# A helical minibinder on the sheet and loops of a Paracoccus acyl-CoA thioesterase

The binder covers a patch of β-strands and two neighbouring loops on an acyl-CoA thioesterase from Paracoccus. Valines and a leucine give the strands a nonpolar face, while both loops carry arginine. The binder, 75 residues long, meets this surface with its first and third helices.

Target sequence: MPDRSAYPVFQTIPTRWRDNDQYGHIYNATYLELFDEAMTLTLSGQGFLAPDAPLLVVVENGCRYLVELSWPATLRIGVAVTHLGRSSARFDMAMFDGSAPSPAALAHFVTVTLDRDTRRPVPIPDGQRAFLETLR

Starting binder: GEAERNLAEGLEVYDDMMFVWEQVMRKAKKEGNEKAIRQLEAMKVEFEMLKASPSFSKKTAEEGFAQLREFVLSQ

Co-folded model of the target and the binder:
């Protein structure tokens, strides 16, 4: 299992009362939402969300659940880039319950950068690529 | 020249497409989606023939990637 040192950046995300399912644990689909939020926060302010930027589309994702979590918790989500192609990227992330040494969940998101009009793959813009390189 | 740049960029597009193909195939196998697995295997054969073709170019690689993307959207 990767440890915290595998991840260049961490986002801190507190859970909410409504994140628990009827059994008192965070529902599996909520894990992916929390990972998506962490990835979005990491990319914010770096040109990815600009109205004229190419689209960043998730074409594949997955999550591996290791330890059940429950509200209340303060999550530390590590974000790394493990593949960086012409248009594609892969983000690997790990969710830690506070200061826990081992992750409670792992996720990956595979993205493709697309032209807004044609929806064809286009190169990741230079500024975005430079930022993503800092996450490798 | 221009032909060399076109081929080089075509190979970059192709590699990018195959990375995505591999990720999508891994997910299809994990989910036991046999129809998707067969379709992805057929597409890979087409992509390999495309790359081996004397007419391989950036444009043909982009057409292949568009085919894969359309498949992903249909899932």
């Amino acid at each position: 299992m990767p440890d915290r040192s595998a991840y260049p950046v961490f986002q801190t995300i507190p859970t909410r009362w409504r994140d628990n399912d009827q059994y008192g644990h965070i529902y599996n689909a909520t894990y992916l939402e929390l990972f998506d939020e962490a990835m979005t926060l990491t990319l914010s302010g770096q040109g990815f969300l600009a109205p004229d930027a190419p689209l960043l589309v998730v074409v594949e994702n997955g999550c591996r659940y290791l330890v059940e979590l429950s509200w209340p918790a303060t999550l530390r989500i590590g974000v790394a880039v493990t593949h960086l192609g012409r248009s594609s990227a892969r983000f690997d992330m790990a969710m830690f319950d506070g200061s826990a040494p081992s992750p409670a969940a792992l996720a990956h998101f595979v993205t493709v950068t697309l032209d807004r009009d044609t929806r064809r793959p286009v190169p990741i813009p230079d500024g975005q690529r430079a930022f993503l390189e800092t996450l490798r | 020249g221009e032909a060399e740049r076109n081929l080089a960029e075509g190979l970059e597009v192709y590699d990018d497409m195959m990375f995505v193909w591999e990720q999508v195939m891994r997910k299809a196998k994990k989910e036991g989606n046999e129809k998707a697995i067969r379709q992805l295997e057929a597409m890979k054969v087409e992509f390999e023939m495309l790359k081996a073709s004397p007419s391989f170019s950036k444009k043909t690689a982009e057409e292949g990637f568009a085919q894969l993307r359309e498949f992903v959207l249909s899932q």

All structures and binding outcomes here are computed, with no affinity measurement behind them. Each mutant is made from, and ranked against, the working design, meaning the best sequence so far.

## Helices 1 and 3 and a connecting loop

With F19V, the modelled interaction gets much weaker. Binder Phe19, on helix 1, rests against target His83 and Arg90, whereas the valine mutant has no reliable bound position. A short, branched side chain probably cannot cover the surface that the ring reaches.

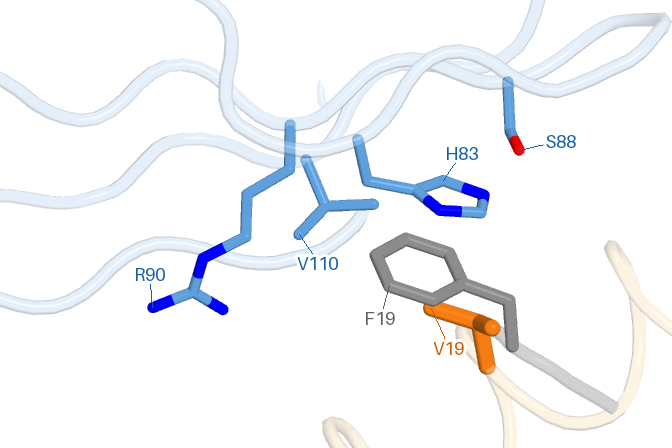
F19V beside target His83, Ser88, Arg90 and Val110, with the old side chain gray, the new one orange and target residues blue. Each close-up shows one of several predicted models, with close polar atoms joined by dashes; the text goes by what most predictions agree on, which may be fewer bonds.

D16G/R69E is predicted to be strongly deleterious. On helix 1, binder Asp16 hydrogen-bonds to the backbone of target Arg86, Ser87 and Ser88, and to both serine side chains. On helix 3, binder Arg69 touches target Leu114 near the like-charged Arg119. The mutant cannot be placed with confidence. Losing the aspartate's bonds is a plausible cause, but the two swaps are not separated.

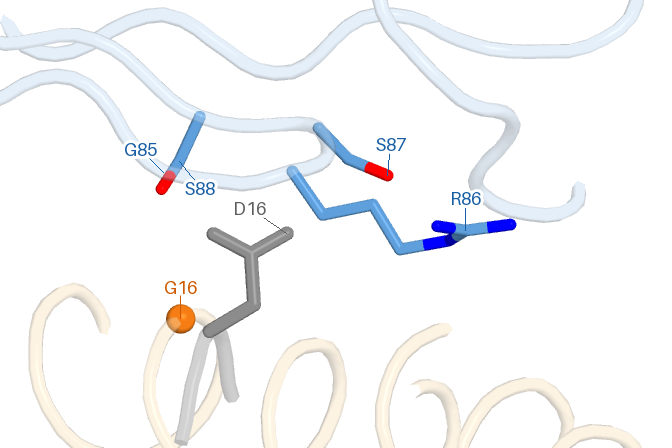
D16G beside target Gly85, Arg86, Ser87 and Ser88.

F65M leaves predicted binding about the same and is not kept. On helix 3, methionine meets target Val112 and Pro121 just as phenylalanine does, which may be why it is tolerated. Elsewhere, binder Phe19 gains target Val110 and binder Glu62 gains target Pro121, while binder Val72 leaves target Val59.

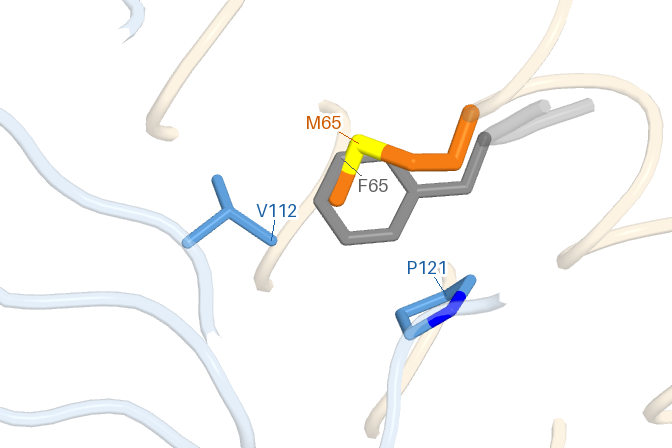
F65M with target Val112 and Pro121.

S53D is predicted to be neutral, so the working design stands. At this binder loop position, neither serine nor aspartate keeps up any contact with the target.

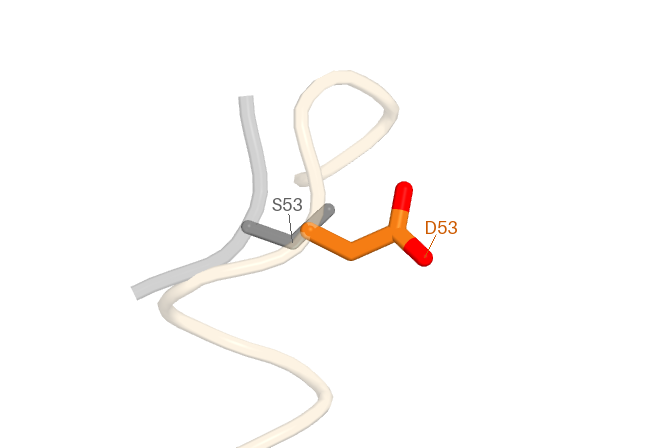
S53D, with no target residue near enough to draw.

For F19Q/E63W, the modelled interaction weakens sharply, and no dependable complex emerges. The binder gives up its ring against target His83 and Arg90, along with a helix 3 glutamate that only grazes target Arg120. F19V suggests that losing the ring could be enough, though the bulky tryptophan may contribute.

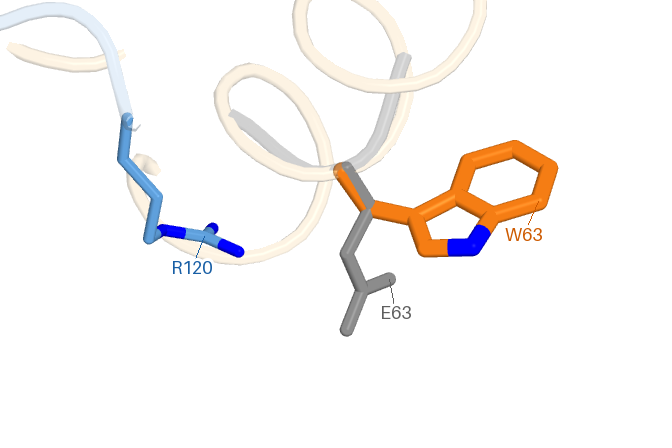
E63W near target Arg120, with the mutant laid onto the earlier design's pose.

V20E is predicted to be highly deleterious. Binder Val20, on helix 1, only brushes target Val59, Ser88 and Val112, yet the glutamate mutant finds no convincing fit. The likely cost is stripping water from a charged group beside two valines. Even a light contact can mark a position that tolerates charge poorly.

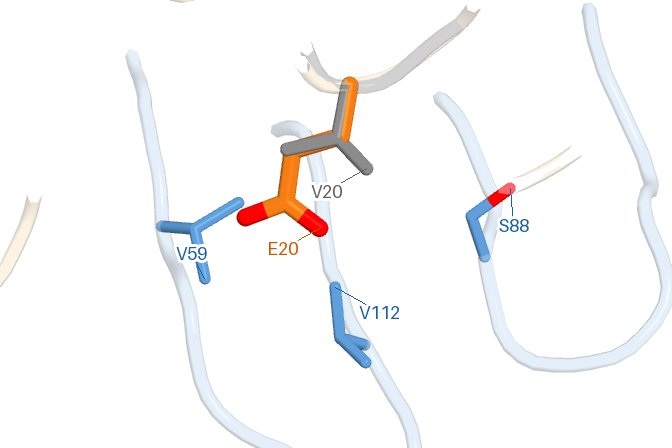
V20E overlaid on the earlier pose, with target Val59, Ser88 and Val112.

D16S makes the modelled interaction far weaker, leaving the binder's placement uncertain. This time the swap at binder Asp16 stands alone. Serine can hydrogen-bond, but it is shorter and uncharged, and presumably cannot hold the target's Arg86 to Ser88 stretch as a carboxylate does. The starting binder remains the working design.

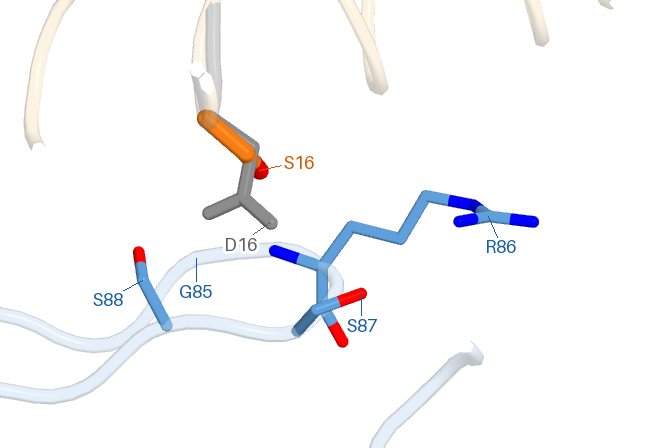
D16S overlaid on the earlier pose, with target Gly85 through Ser88.

## The strand face and the flanking arginines

With Q23A, the modelled interaction gets stronger, and this mutant becomes the working design. Binder Gln23, on helix 1, hydrogen-bonds to target Arg90 and touches Val110. Alanine gives up that bond and sits against target Glu60 and Val110.

Other contacts shift too. Binder Val20 meets target Val112, binder Ala66 meets target Arg120, and binder Glu62 forms a salt bridge with target Arg86. The losses include binder Phe19's contact with target Arg90 and binder Lys27's hydrogen bond to the backbone of target Asn61. The smaller side chain seems to let both helices settle more favorably.

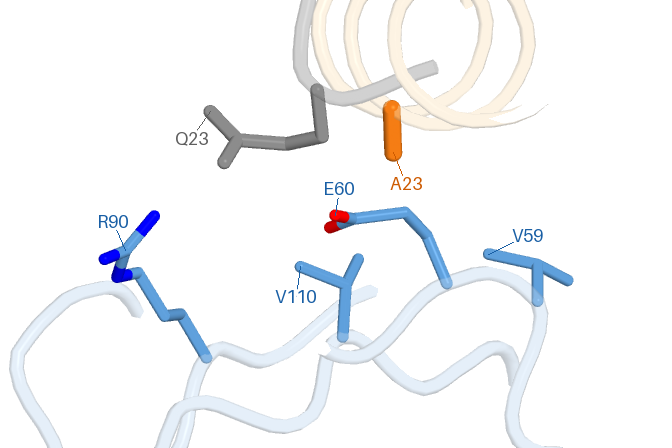
Q23A among target Val59, Glu60, Arg90 and Val110.

F65M, now made alongside Ala23, is predicted to be strongly deleterious and is set aside. Local contacts do not explain this, since methionine keeps target Pro121 and adds Val112. The cost may lie elsewhere: binder Val20 moves from target Val112 to Val59, binder Ala23 leaves target Val110, and the salt bridge to target Arg86 opens. A swap that is neutral in one background need not be neutral in another.

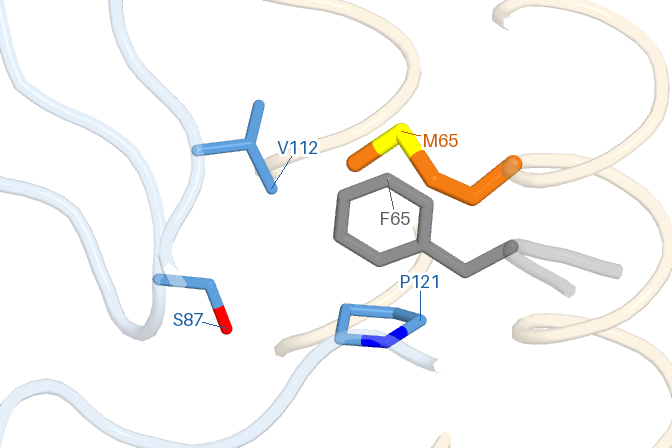
F65M with target Ser87, Val112 and Pro121.

E62H weakens the modelled interaction. Binder Glu62, on helix 3, pairs with target Arg86, while histidine only skims Arg86 and Arg120. Binder Ala66 also loses target Arg120, which now lies against the like-charged binder Arg69. A mostly neutral ring appears to suit this positive patch less well than an acid, and Glu62 stays.

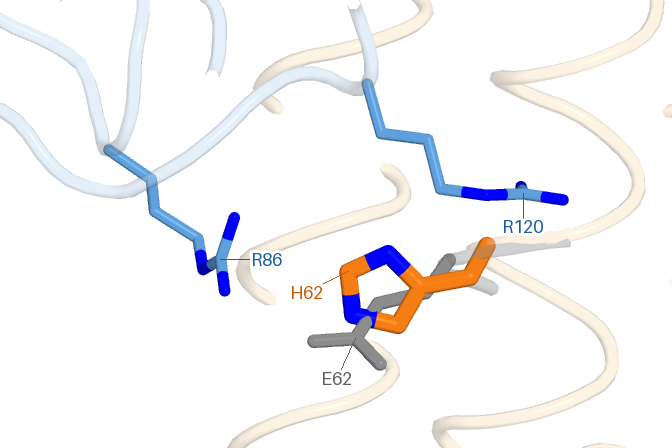
E62H with target Arg86 and Arg120.

The prediction for V13M is deleterious, so helix 1 keeps its valine. Both side chains lean on target Arg86, but the mutant loses binder Glu62's salt bridge to that arginine and binder Ala66's contact with target Arg120. The longer methionine may disturb how Arg86 sits between the helices.

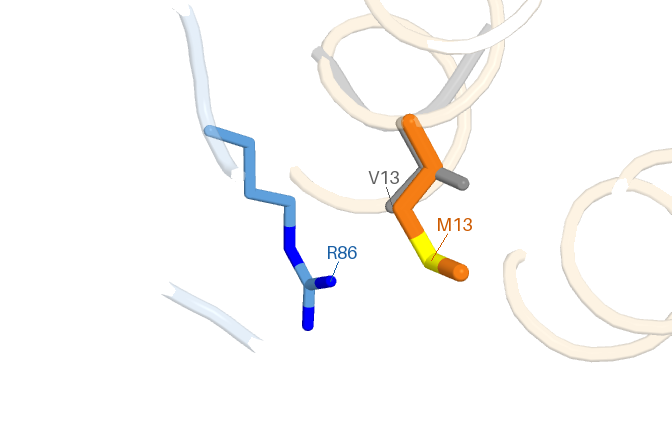
V13M next to target Arg86.

D16Y/A66Y gives a much weaker modelled interaction with no trustworthy bound arrangement, and neither swap is kept. Tyrosines replace both the aspartate that grips the target's Arg86 loop and the small helix 3 residue against target Arg120. The result fits the other replacements of binder Asp16, although crowding at position 66 could add to it.

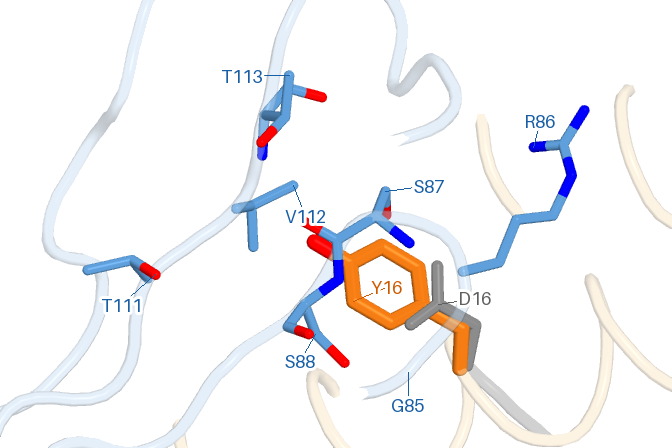
D16Y overlaid on the earlier pose, with target Gly85 through Ser88 and Thr111 through Thr113.

## Helix 2 and the far end of helix 3

M49G/L50K is predicted to be beneficial, and both swaps enter the working design. These helix 2 positions have no lasting contact with the target before or after. The contacts therefore do not explain the gain, and neither swap can be credited alone.

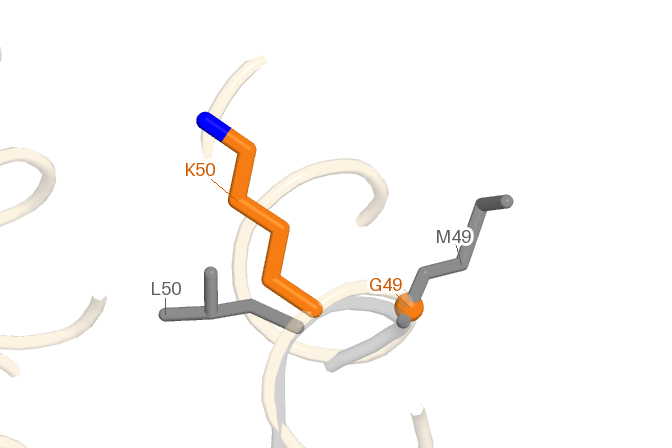
M49G/L50K, with no target residue near enough to draw.

R69F strengthens the modelled interaction and is carried forward. In the working design, binder Arg69 touches only target Leu114, whereas phenylalanine spreads across target Val59, Val112, Leu114 and Pro121. An aromatic ring probably buries this nonpolar patch better than a flexible, charged chain does.

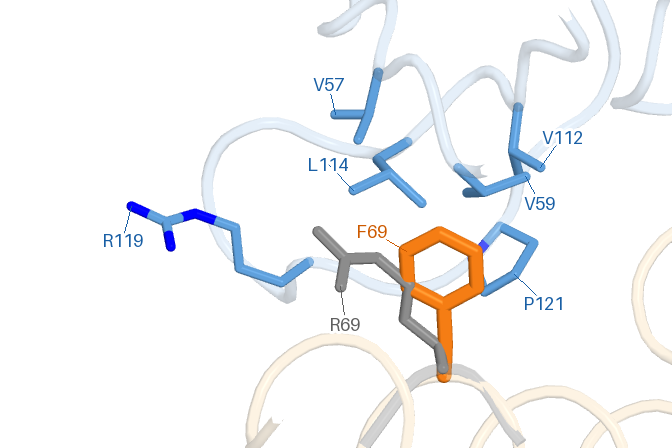
R69F among target Val57, Val59, Val112, Leu114, Arg119 and Pro121.

## Along helix 1

Under R26Q, the modelled interaction gets weaker, so the arginine stays. Binder Arg26 lies against target Glu60 and forms a salt bridge with it, despite the nearby positive charge of target Arg90. Glutamine makes no persistent contact. The pairing with Glu60 apparently outweighs any repulsion.

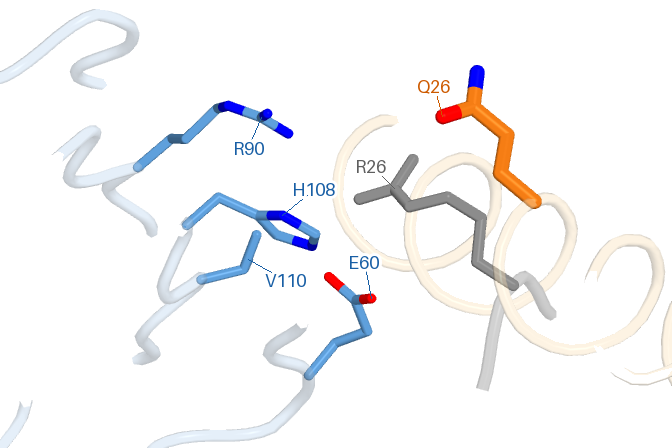
R26Q with target Glu60, Arg90, His108 and Val110.

A23H is predicted to be deleterious and is dropped. Histidine keeps the contacts with target Glu60 and Val110 and adds a hydrogen bond to Arg90. Although some contacts appear elsewhere, binder Arg26 loses its salt bridge, binder Val20 leaves target Val112, and binder Phe69 leaves target Pro121. Glutamine and histidine both bond to Arg90 and both rank below alanine, which suggests that small size matters more here than that bond.

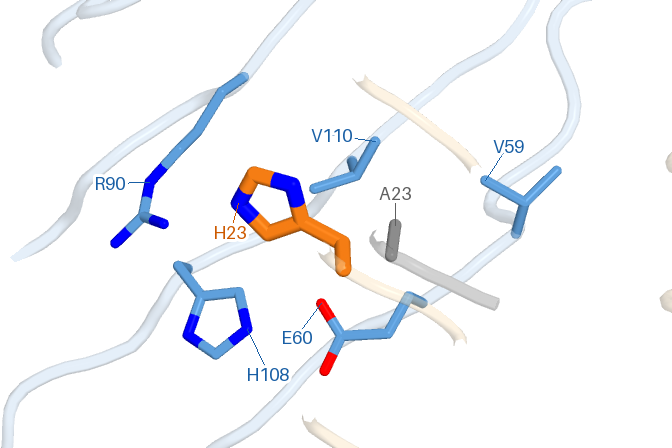
A23H among target Val59, Glu60, Arg90, His108 and Val110.

A8R comes out neutral in the prediction and is not adopted. Neither residue at binder position 8 holds a target contact. A salt bridge appears between binder Glu63 and target Arg120, without evident benefit.

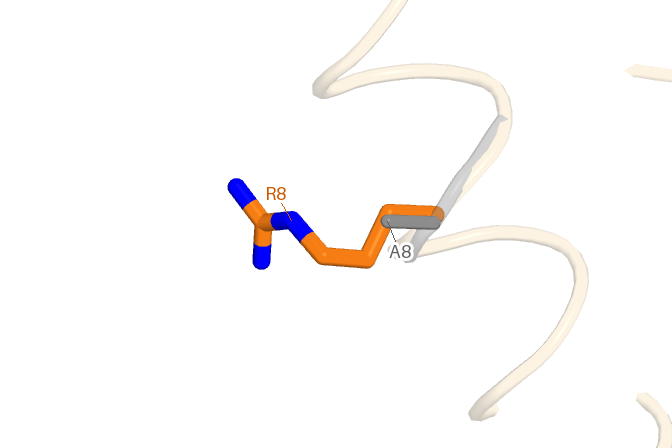
A8R, with no target residue near enough to draw.

## The whole interface

The best design of the series carries Q23A/M49G/L50K/R69F, and its predicted binding ranks far above that of the starting binder.

Final binder: GEAERNLAEGLEVYDDMMFVWEAVMRKAKKEGNEKAIRQLEAMKVEFEGKKASPSFSKKTAEEGFAQLFEFVLSQ

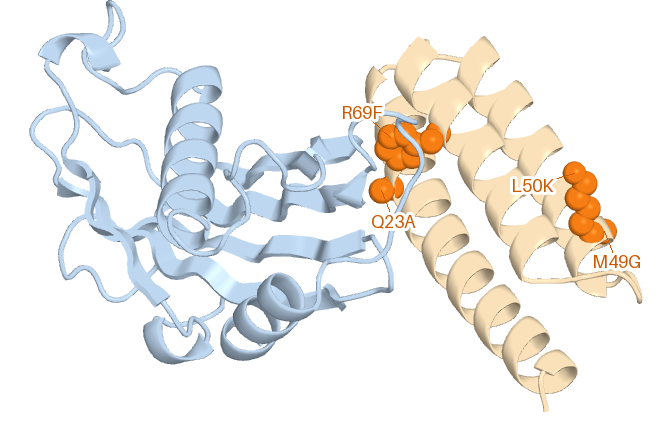
The final complex, with the target pale blue, the binder pale orange and side chains that differ from the start as orange spheres.

On binder helix 1, the predictions favor an aspartate at position 16 to hydrogen-bond with target Arg86, Ser87 and Ser88, and a phenylalanine at 19 against target His83 and Val110. Around these they favor compact nonpolar residues, with valine at 13 and 20 and alanine at 23. On helix 3, they favor phenylalanine at 65 against target Pro121, and at 69 across target Val59, Val112, Leu114 and Pro121. Complementary charges flank this core, binder Arg26 with target Glu60 and binder Glu62 with target Arg86. Binder Gly49 and Lys50 are favored as a pair, for reasons the contacts do not show.

The predictions argue against replacing binder Asp16, removing the rings at 19 or 65, putting an acid at 20, enlarging 13 or 23, or neutralizing either salt bridge. An added hydrogen bond or contact is best judged by what happens to the rest of the modelled interface.